# Side-chain requirements of a minibinder against the PKD domain of collagenase ColA

The binder covered a mixed surface of strands and loops on the PKD domain of collagenase ColA from *Clostridium perfringens*. Strand segments from near the two ends of the domain presented serine, lysine and a small patch of isoleucine and valine. The neighboring loops were largely acidic, and one ran on into a C-terminal tail bearing lysine and proline.

The target sequence was: EPKAVIKSDSSVIVEEEINFDGTESKDEDGEIKAYEWDFGDGEKSNEAKATHKYNKTGEYEVKLTVTDNNGGINTESKKIKVVEDKPVE

The starting design, an 89-residue minibinder, was: QLQLDDKLKSPEDVKRALEVMEDLVEAVKKHTDNPERARRRLRPIRRIYERIKNIPVDKELRDRIDRVYEDMMYWVEKVEEELEKLEQQ

In silico complex, binder last:
């Protein structure tokens, strides 16, 4: 019965690196053995901390799935809003 | 998707735009080690504000819009001060 926890900025600028931190994920009766990130744009990572860039504006649903040492699985999701940095006209 | 050139007419559109403004200010507050990135995060806030400042909303949303714009103005000044120091070396 693990609990995935996603730590990241919620709105970001297109083409900037975003840090996604899953290390606050917890398990009452064990430890987290695996992390799987789905960044919502077709890219994935299996690191506890991941860096990612979005190359298009929009809203993306990021998912973190964690697996504990007892085979328990949990998925958390978070919406990331990607905006552009336009010069002032 | 939040395209800032799209129609921002409904109260829900204003609320979504406001949440991006608030998220970006929060990111500036959390990531103080790179003033050039901070400046880039602050630019969309001004553009969003200009799009929504005259749209009629209830007092609660108006207060939030005014507060985030005030925060943005404060952080623009602080970030520009840091950038000036770096340029003078």
């Amino acid at each position: 019965e693990p609990k995935a926890v996603i730590k990241s900025d919620s709105s970001v600028i297109v083409e900037e690196e975003i840090n996604f931190d899953g290390t606050e994920s917890k398990d009452e009766d064990g430890e987290i053995k695996a992390y799987e990130w789905d960044f919502g744009d077709g890219e994935k990572s299996n690191e506890a901390k991941a860096t990612h860039k979005y190359n298009k504006t929009g809203e993306y649903e990021v998912k973190l799935t964690v697996t504990d040492n007892n085979g328990g699985i949990n998925t958390e999701s978070k919406k990331i809003k990607v905006v552009e940095d336009k010069p002032v006209e | 998707q939040l395209q800032l050139d799209d129609k921002l007419k409904s109260p829900e559109d204003v609320k979504r735009a406001l949440e991006v403004m608030e998220d970006l200010v929060e990111a500036v507050k959390k990531h103080t080690d790179n003033p050039e990135r901070a400046r880039r995060r602050l630019r969309p806030i001004r553009r969003i504000y200009e799009r929504i400042k005259n749209i009629p909303v209830d007092k609660e949303l108006r207060d939030r819009i005014d507060r985030v714009y005030e925060d943005m103005m404060y952080w623009v000044e602080k970030v520009e001060e840091e950038l000036e120091k770096l340029e003078q070396q």

The binder met this surface mainly through its first two helices. In each round, one change was made to the running best and the variant was compared with it. All structures were predicted, and every effect was judged by comparing computed interfaces, with nothing measured experimentally.

## 1. Asp23→Lys

The change Asp23→Lys, in the binder's first helix, was predicted to be severely damaging. The aspartate had rested against target Ser10 and Ser11 and formed a hydrogen bond with the latter. With lysine, the binder could not be placed reliably. A longer, positive side chain cannot accept a hydrogen bond and may also have been repelled by nearby target Lys81.

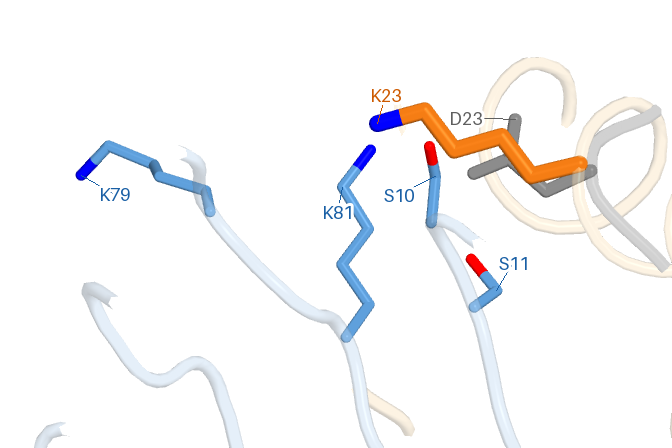
Asp23→Lys is shown with the variant laid onto the earlier pose, the old side chain in gray, the new in orange, and target Ser10, Ser11, Lys79 and Lys81 in blue. In every panel, a dashed line is a polar contact in that particular model; the text goes by what most predictions agree on, which may be fewer bonds.

## 2. Glu19→Phe

Glu19→Phe, one turn earlier in the same helix, came out far behind in the prediction. The glutamate had formed a salt bridge with target Lys81, and the variant had no dependable binding geometry. Either the loss of charge pairing or the bulk of the ring could have been responsible.

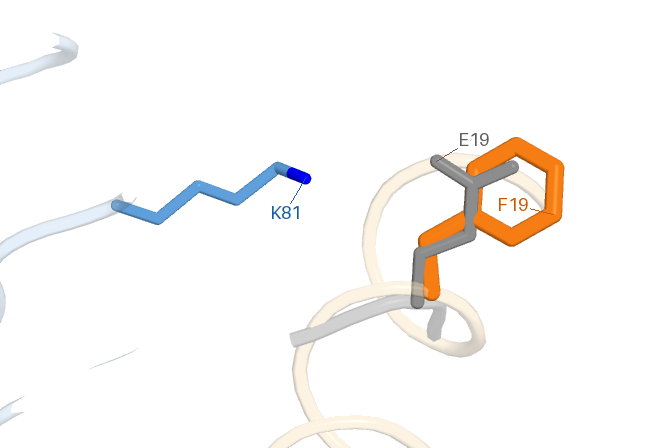
Glu19→Phe is shown beside target Lys81.

## 3. Arg47→Met

In the binder's second helix, Arg47→Met was predicted to be neutral. Arginine had lain against target Lys86, whereas methionine lay against Pro87. The positive charge therefore seemed dispensable when another long side chain reached the target's tail. The starting design remained the running best.

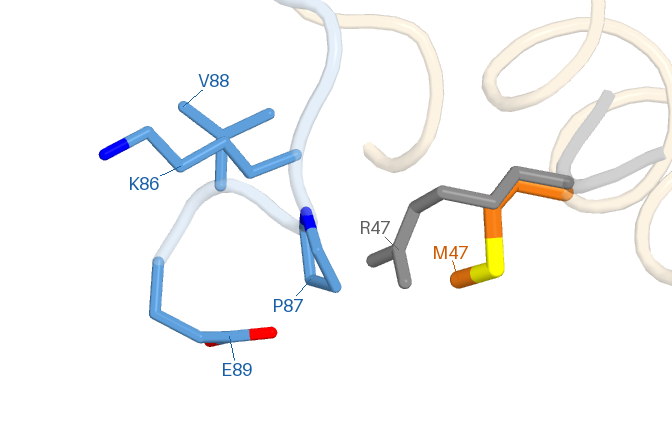
Arg47→Met is shown with target Lys86, Pro87, Val88 and Glu89.

## 4. Arg47→Tyr

The predicted effect of Arg47→Tyr was positive, and this variant became the running best. Packing at this position moved from target Lys86 to Pro87, while binder Pro44 lost contact with target Val83. Methionine had reached the same proline without benefit, so the gain probably reflected the nature of the contact: a flat aromatic face stacks well against a proline ring.

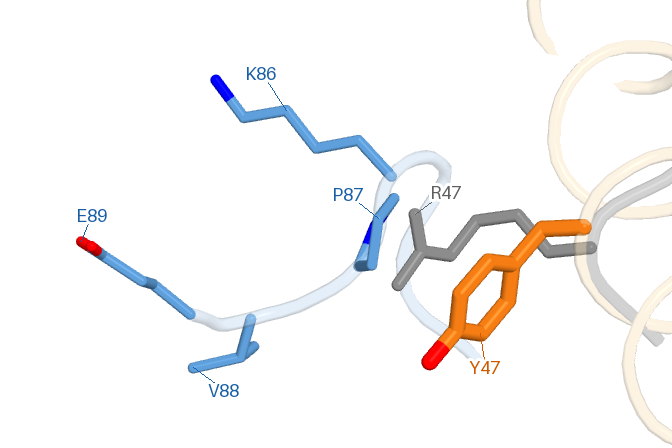
Arg47→Tyr is shown alongside target Lys86, Pro87, Val88 and Glu89.

## 5. Arg37→His

Arg37→His, earlier in the second helix, was computed to be highly unfavorable. Arginine had made a salt bridge with target Glu16 and a hydrogen bond to the backbone of Glu17. The histidine variant gave no trustworthy model of the complex. Its shorter, more rigid side chain may have been unable to follow arginine's path to this acidic loop.

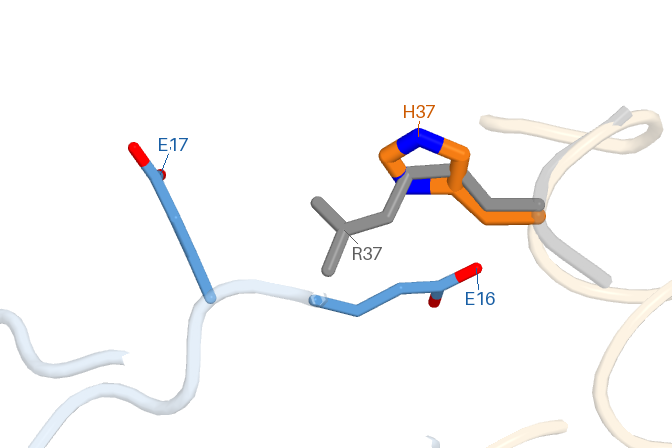
Arg37→His is shown with target Glu16 and Glu17.

## 6. Pro44→Leu

Pro44→Leu, within the second helix, was predicted to be beneficial and joined Tyr47 in the running best. Proline had touched target Ile13 and Asp85; leucine kept Ile13 and exchanged Asp85 for Lys86. Nearby, binder Tyr47 shifted from target Pro87 to Val88, and binder Arg43 lost its salt bridge with target Asp85.

Leucine plausibly offered a better nonpolar surface to the isoleucine and to the hydrocarbon stem of the lysine. It also supplied the backbone amide hydrogen that proline lacks, which may have steadied the helix. These two contributions could not be separated.

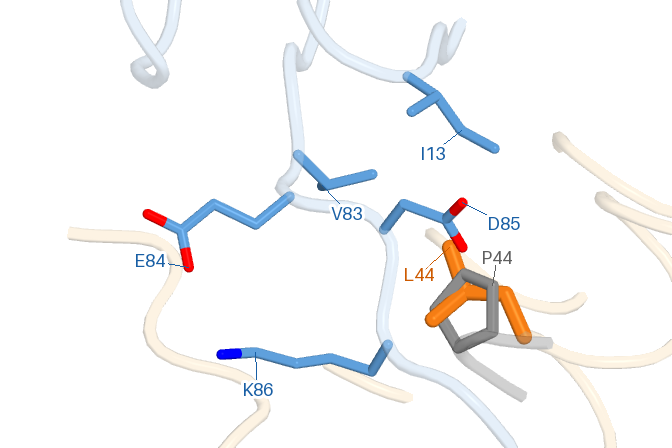
Pro44→Leu is shown among target Ile13, Val83, Glu84, Asp85 and Lys86.

## 7. Tyr47→Gln

The Tyr47→Gln variant came out behind in the prediction. Tyrosine had been nestled against target Lys86 and Val88, but glutamine only grazed Asp85, Lys86 and Pro87. Binder Gln1 gained a contact with target Gly58, and binder Arg43 recovered its salt bridge with Asp85. These apparently did not make up for the ring's broad packing surface, and tyrosine was retained.

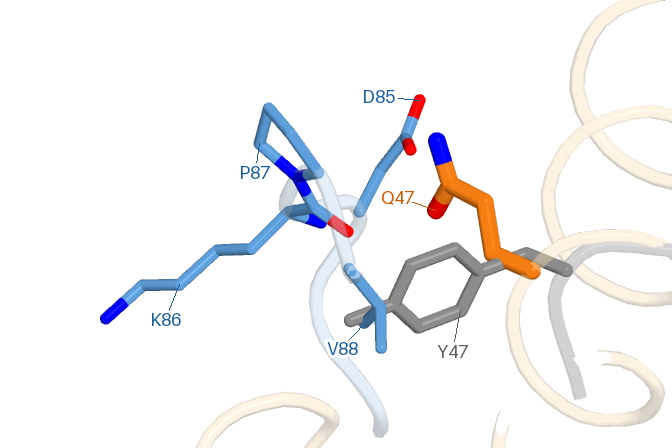
Tyr47→Gln is shown with target Asp85, Lys86, Pro87 and Val88.

## 8. Ala27→Val

Ala27→Val, in the first helix, had a strongly negative predicted effect. Alanine had scarcely reached target Asp9, whereas valine sat against it. Meanwhile, packing was lost between binder Leu24 and target Ser11, and between binder Arg37 and target Glu16. The branched, nonpolar side chain may have crowded the aspartate and disturbed the fit of both helices, so that an added contact came at the expense of the wider interface.

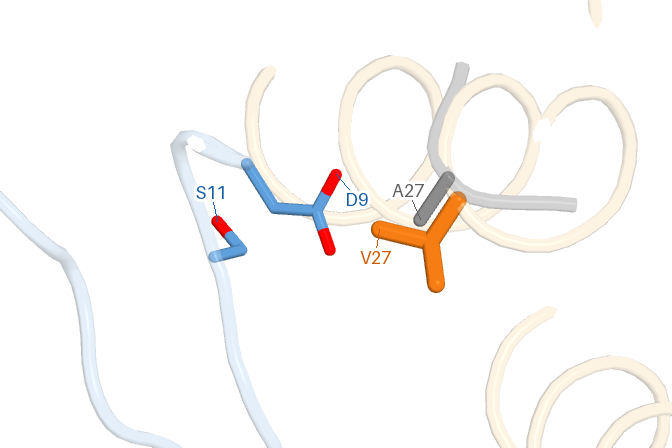
Ala27→Val is shown near target Asp9 and Ser11.

## 9. Arg40→Glu

The charge reversal Arg40→Glu, in the second helix, was predicted to be highly deleterious. Arginine had leaned on target Ile13 and Asp85 and formed a salt bridge with the aspartate. The variant's position on the target was left uncertain. Glutamate presumably replaced attraction with repulsion in a region flanked by target Glu16 and Asp85.

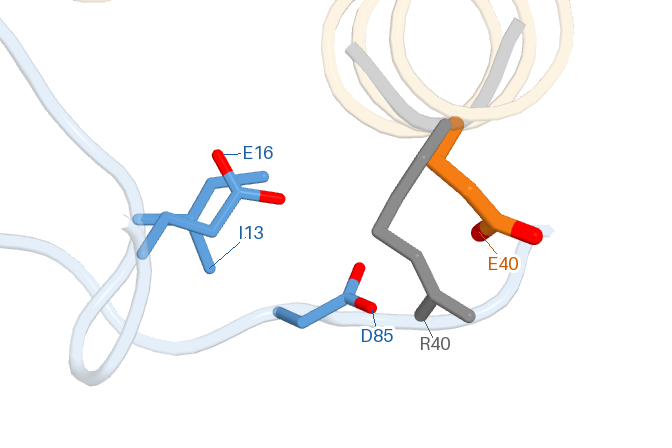
Arg40→Glu is shown with the variant laid onto the earlier pose, beside target Ile13, Glu16 and Asp85.

## 10. Asp23→Ser

Asp23→Ser fell far behind the running best in the prediction. In that design, the aspartate formed a salt bridge with target Lys81, in addition to contacting Ser10 and hydrogen bonding to Ser11. No reliable arrangement emerged with serine. Although serine can form hydrogen bonds, it is shorter and uncharged, which suggested that polarity alone was insufficient here.

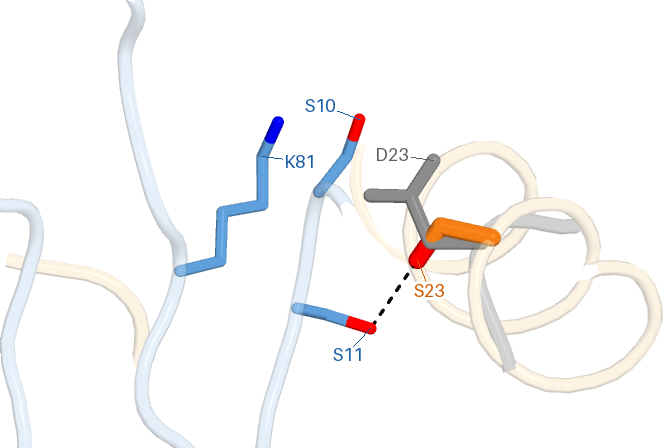
Asp23→Ser is shown with target Ser10, Ser11 and Lys81.

## 11. Arg37→Gln

Arg37→Gln was predicted to be tolerated, with no clear gain, so the running best kept arginine. Glutamine still lay against target Glu16 but made neither the salt bridge nor the hydrogen bond to the Glu17 backbone. Binder Arg40 also lost its salt bridge with target Asp85, and binder Tyr47 its contact with target Val88. Set beside histidine, this result suggested that flexible reach mattered more than charge at position 37.

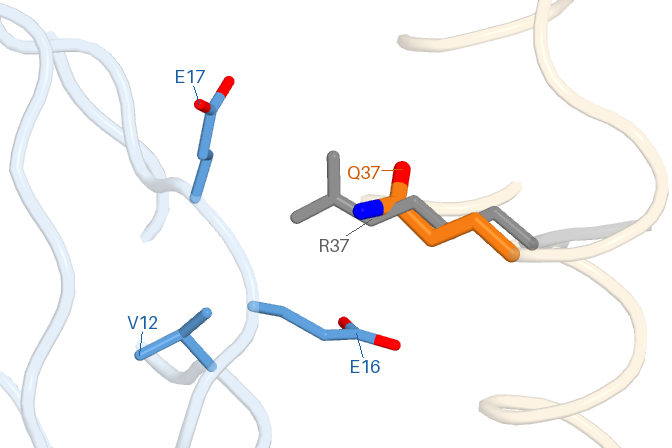
Arg37→Gln is shown with target Val12, Glu16 and Glu17.

## 12. Leu24→Trp

In the first helix, Leu24→Trp was computed to be very unfavorable. Leucine had rested on target Ser11. Tryptophan formed a hydrogen bond to that residue's backbone and spread across Ser11, Val12, Ile13 and Val83. Binder Gln1 and Val20 also gained contacts, with target Gly58 and Ser11 respectively.

However, binder Asp23 lost its packing against target Ser10 and Ser11, and binder Asp33 came close to the like-charged target Asp9. The large indole seems to have made room for itself by shifting the binder, at a cost that outweighed the new contacts.

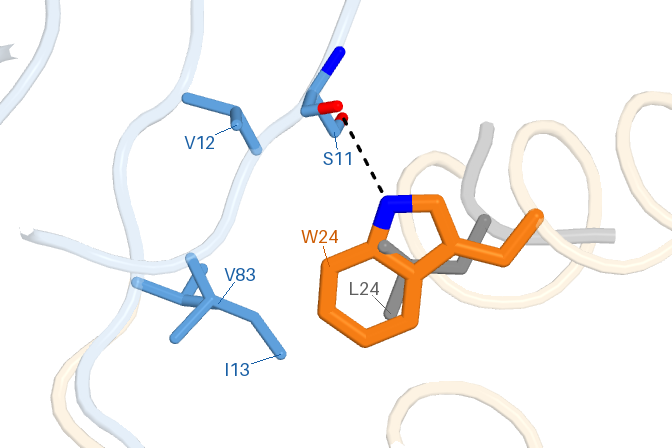
Leu24→Trp is shown against target Ser11, Val12, Ile13 and Val83.

## 13. Asp23→Leu

The predicted effect of Asp23→Leu was large and negative. Leucine branches at the same carbon as aspartate, but it can supply neither the hydrogen bond to target Ser11 nor the salt bridge with Lys81. As with lysine and serine, the complex could not be modelled with confidence. Together, these variants pointed to a need for the carboxylate itself.

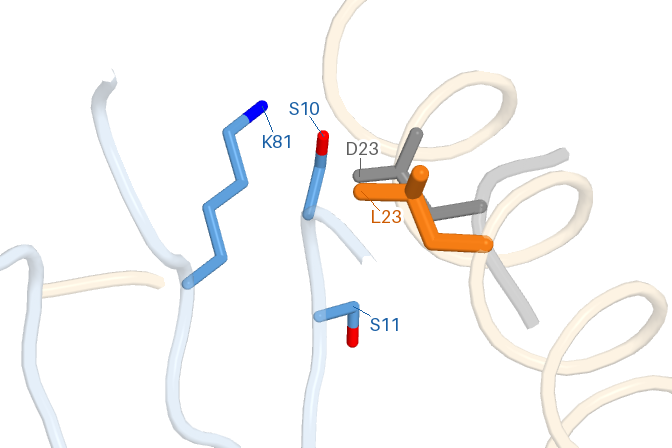
Asp23→Leu is shown beside target Ser10, Ser11 and Lys81.

## 14. Gln3→Phe

Gln3→Phe, in the binder's N-terminal loop, was predicted to be advantageous and was carried forward with Leu44 and Tyr47. Although Gln3 had hydrogen bonded to target Thr57 in the starting design, it had no consistent partner on the target by this round, and neither did phenylalanine.

Elsewhere, binder Arg43 gained packing against target Lys86, binder Tyr47 moved from target Val88 to Pro87, and binder Leu4 left target Val83. The effect may have been indirect, and the contacts did not explain it.

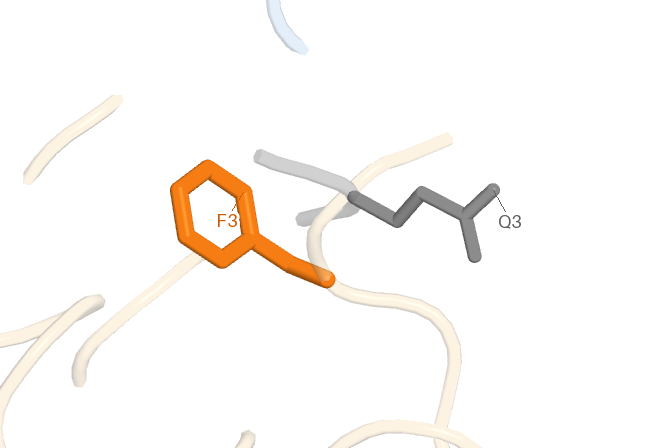
Gln3→Phe is shown with the old binder laid onto the new pose and no target residue close enough to be drawn.

## 15. Arg37→Asn

Arg37→Asn was computed to be unfavorable. Where arginine had packed and paired with target Glu16 and bonded to the Glu17 backbone, asparagine merely brushed Glu16. Binder Arg41 also lost its salt bridge with target Asp9. Asparagine carries the same amide as the tolerated glutamine on a chain one carbon shorter, making insufficient reach the likely cause.

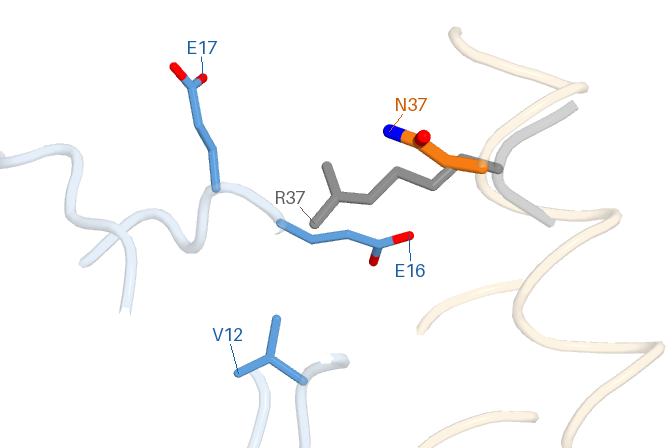
Arg37→Asn is shown near target Val12, Glu16 and Glu17.

## 16. Tyr47→Ile

Tyr47→Ile was predicted to be strongly deleterious. Tyrosine had covered target Lys86 and Pro87, while isoleucine made no persistent contact with the target. Binder Arg43 and Leu44 both lost their packing against Lys86, with Leu44 turning to target Asp85. Hydrophobicity alone thus appeared inadequate, probably because this short, branched side chain could not reach the tail and hold it near the helix.

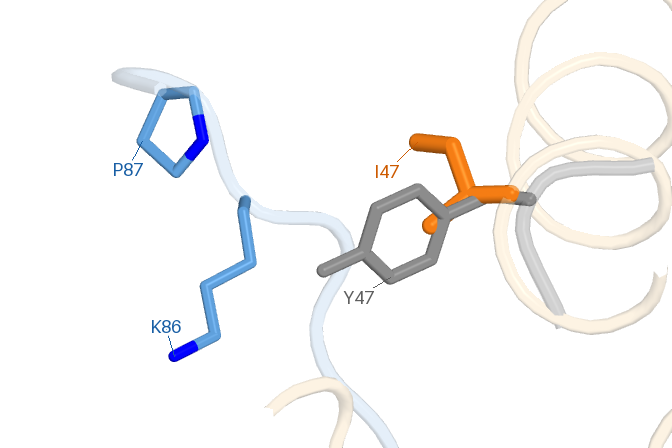
Tyr47→Ile is shown with target Lys86 and Pro87.

## 17. Arg37→Lys

Arg37→Lys came out about level in the prediction, and arginine was retained. Lysine preserved the packing against target Glu16 and the hydrogen bond to the Glu17 backbone, though not the salt bridge. This agreed with the inference that a long, flexible side chain was the main requirement.

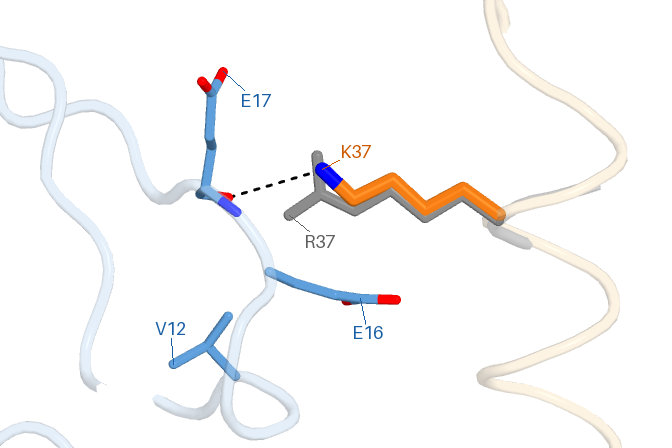
Arg37→Lys is shown alongside target Val12, Glu16 and Glu17.

## The best design and what the predictions favored

The best design overall combined Gln3→Phe, Pro44→Leu and Arg47→Tyr. It came out far ahead of the starting design in the prediction, and its interface was modelled with confidence.

Its sequence was: QLFLDDKLKSPEDVKRALEVMEDLVEAVKKHTDNPERARRRLRLIRYIYERIKNIPVDKELRDRIDRVYEDMMYWVEKVEEELEKLEQQ

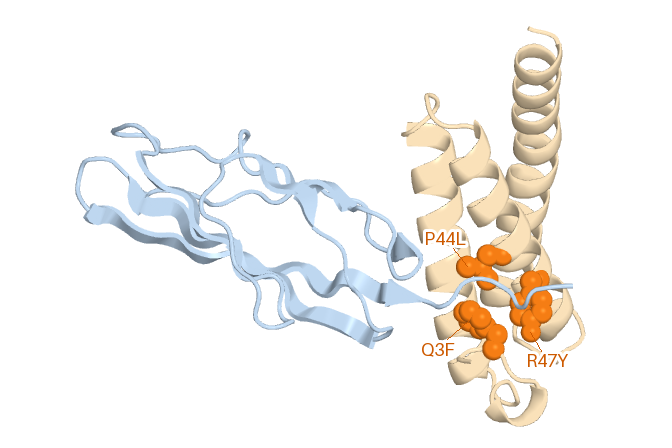
The whole final complex is shown with the target in pale blue, the binder in pale orange, and the changed side chains Phe3, Leu44 and Tyr47 as orange spheres.

On the binder's first helix, the predictions favored precise polar contacts and modest bulk. Aspartate at position 23, facing target Ser10, Ser11 and Lys81, was strongly preferred to the positive, small polar and hydrophobic alternatives tried. Glutamate was preferred to phenylalanine at 19, although its salt bridge was absent from the final model. Leucine at 24 and alanine at 27 fared far better than larger residues that gained contacts while disrupting others.

Toward the target's acidic loops, the favored design presented mostly basic side chains. Binder Arg40 paired with target Glu16 and Asp85, and reversing its charge was strongly disfavored. Position 37 called for length and flexibility, with arginine, lysine and glutamine roughly equivalent. Binder Lys30, His31 and Arg41 engaged target Asp9, but they were never varied and their importance remained untested.

At target Ile13 and the C-terminal tail, the predictions favored nonpolar packing from a helix-compatible leucine at binder position 44 and an aromatic tyrosine at 47. Phenylalanine at 3 was also favored, without a clear structural reason. The features to avoid, by these predictions, were loss of the carboxylate at 23, added bulk at 19, 24 or 27, an acid at 40, a short or rigid residue at 37, and a side chain at 47 unable to lie against the tail.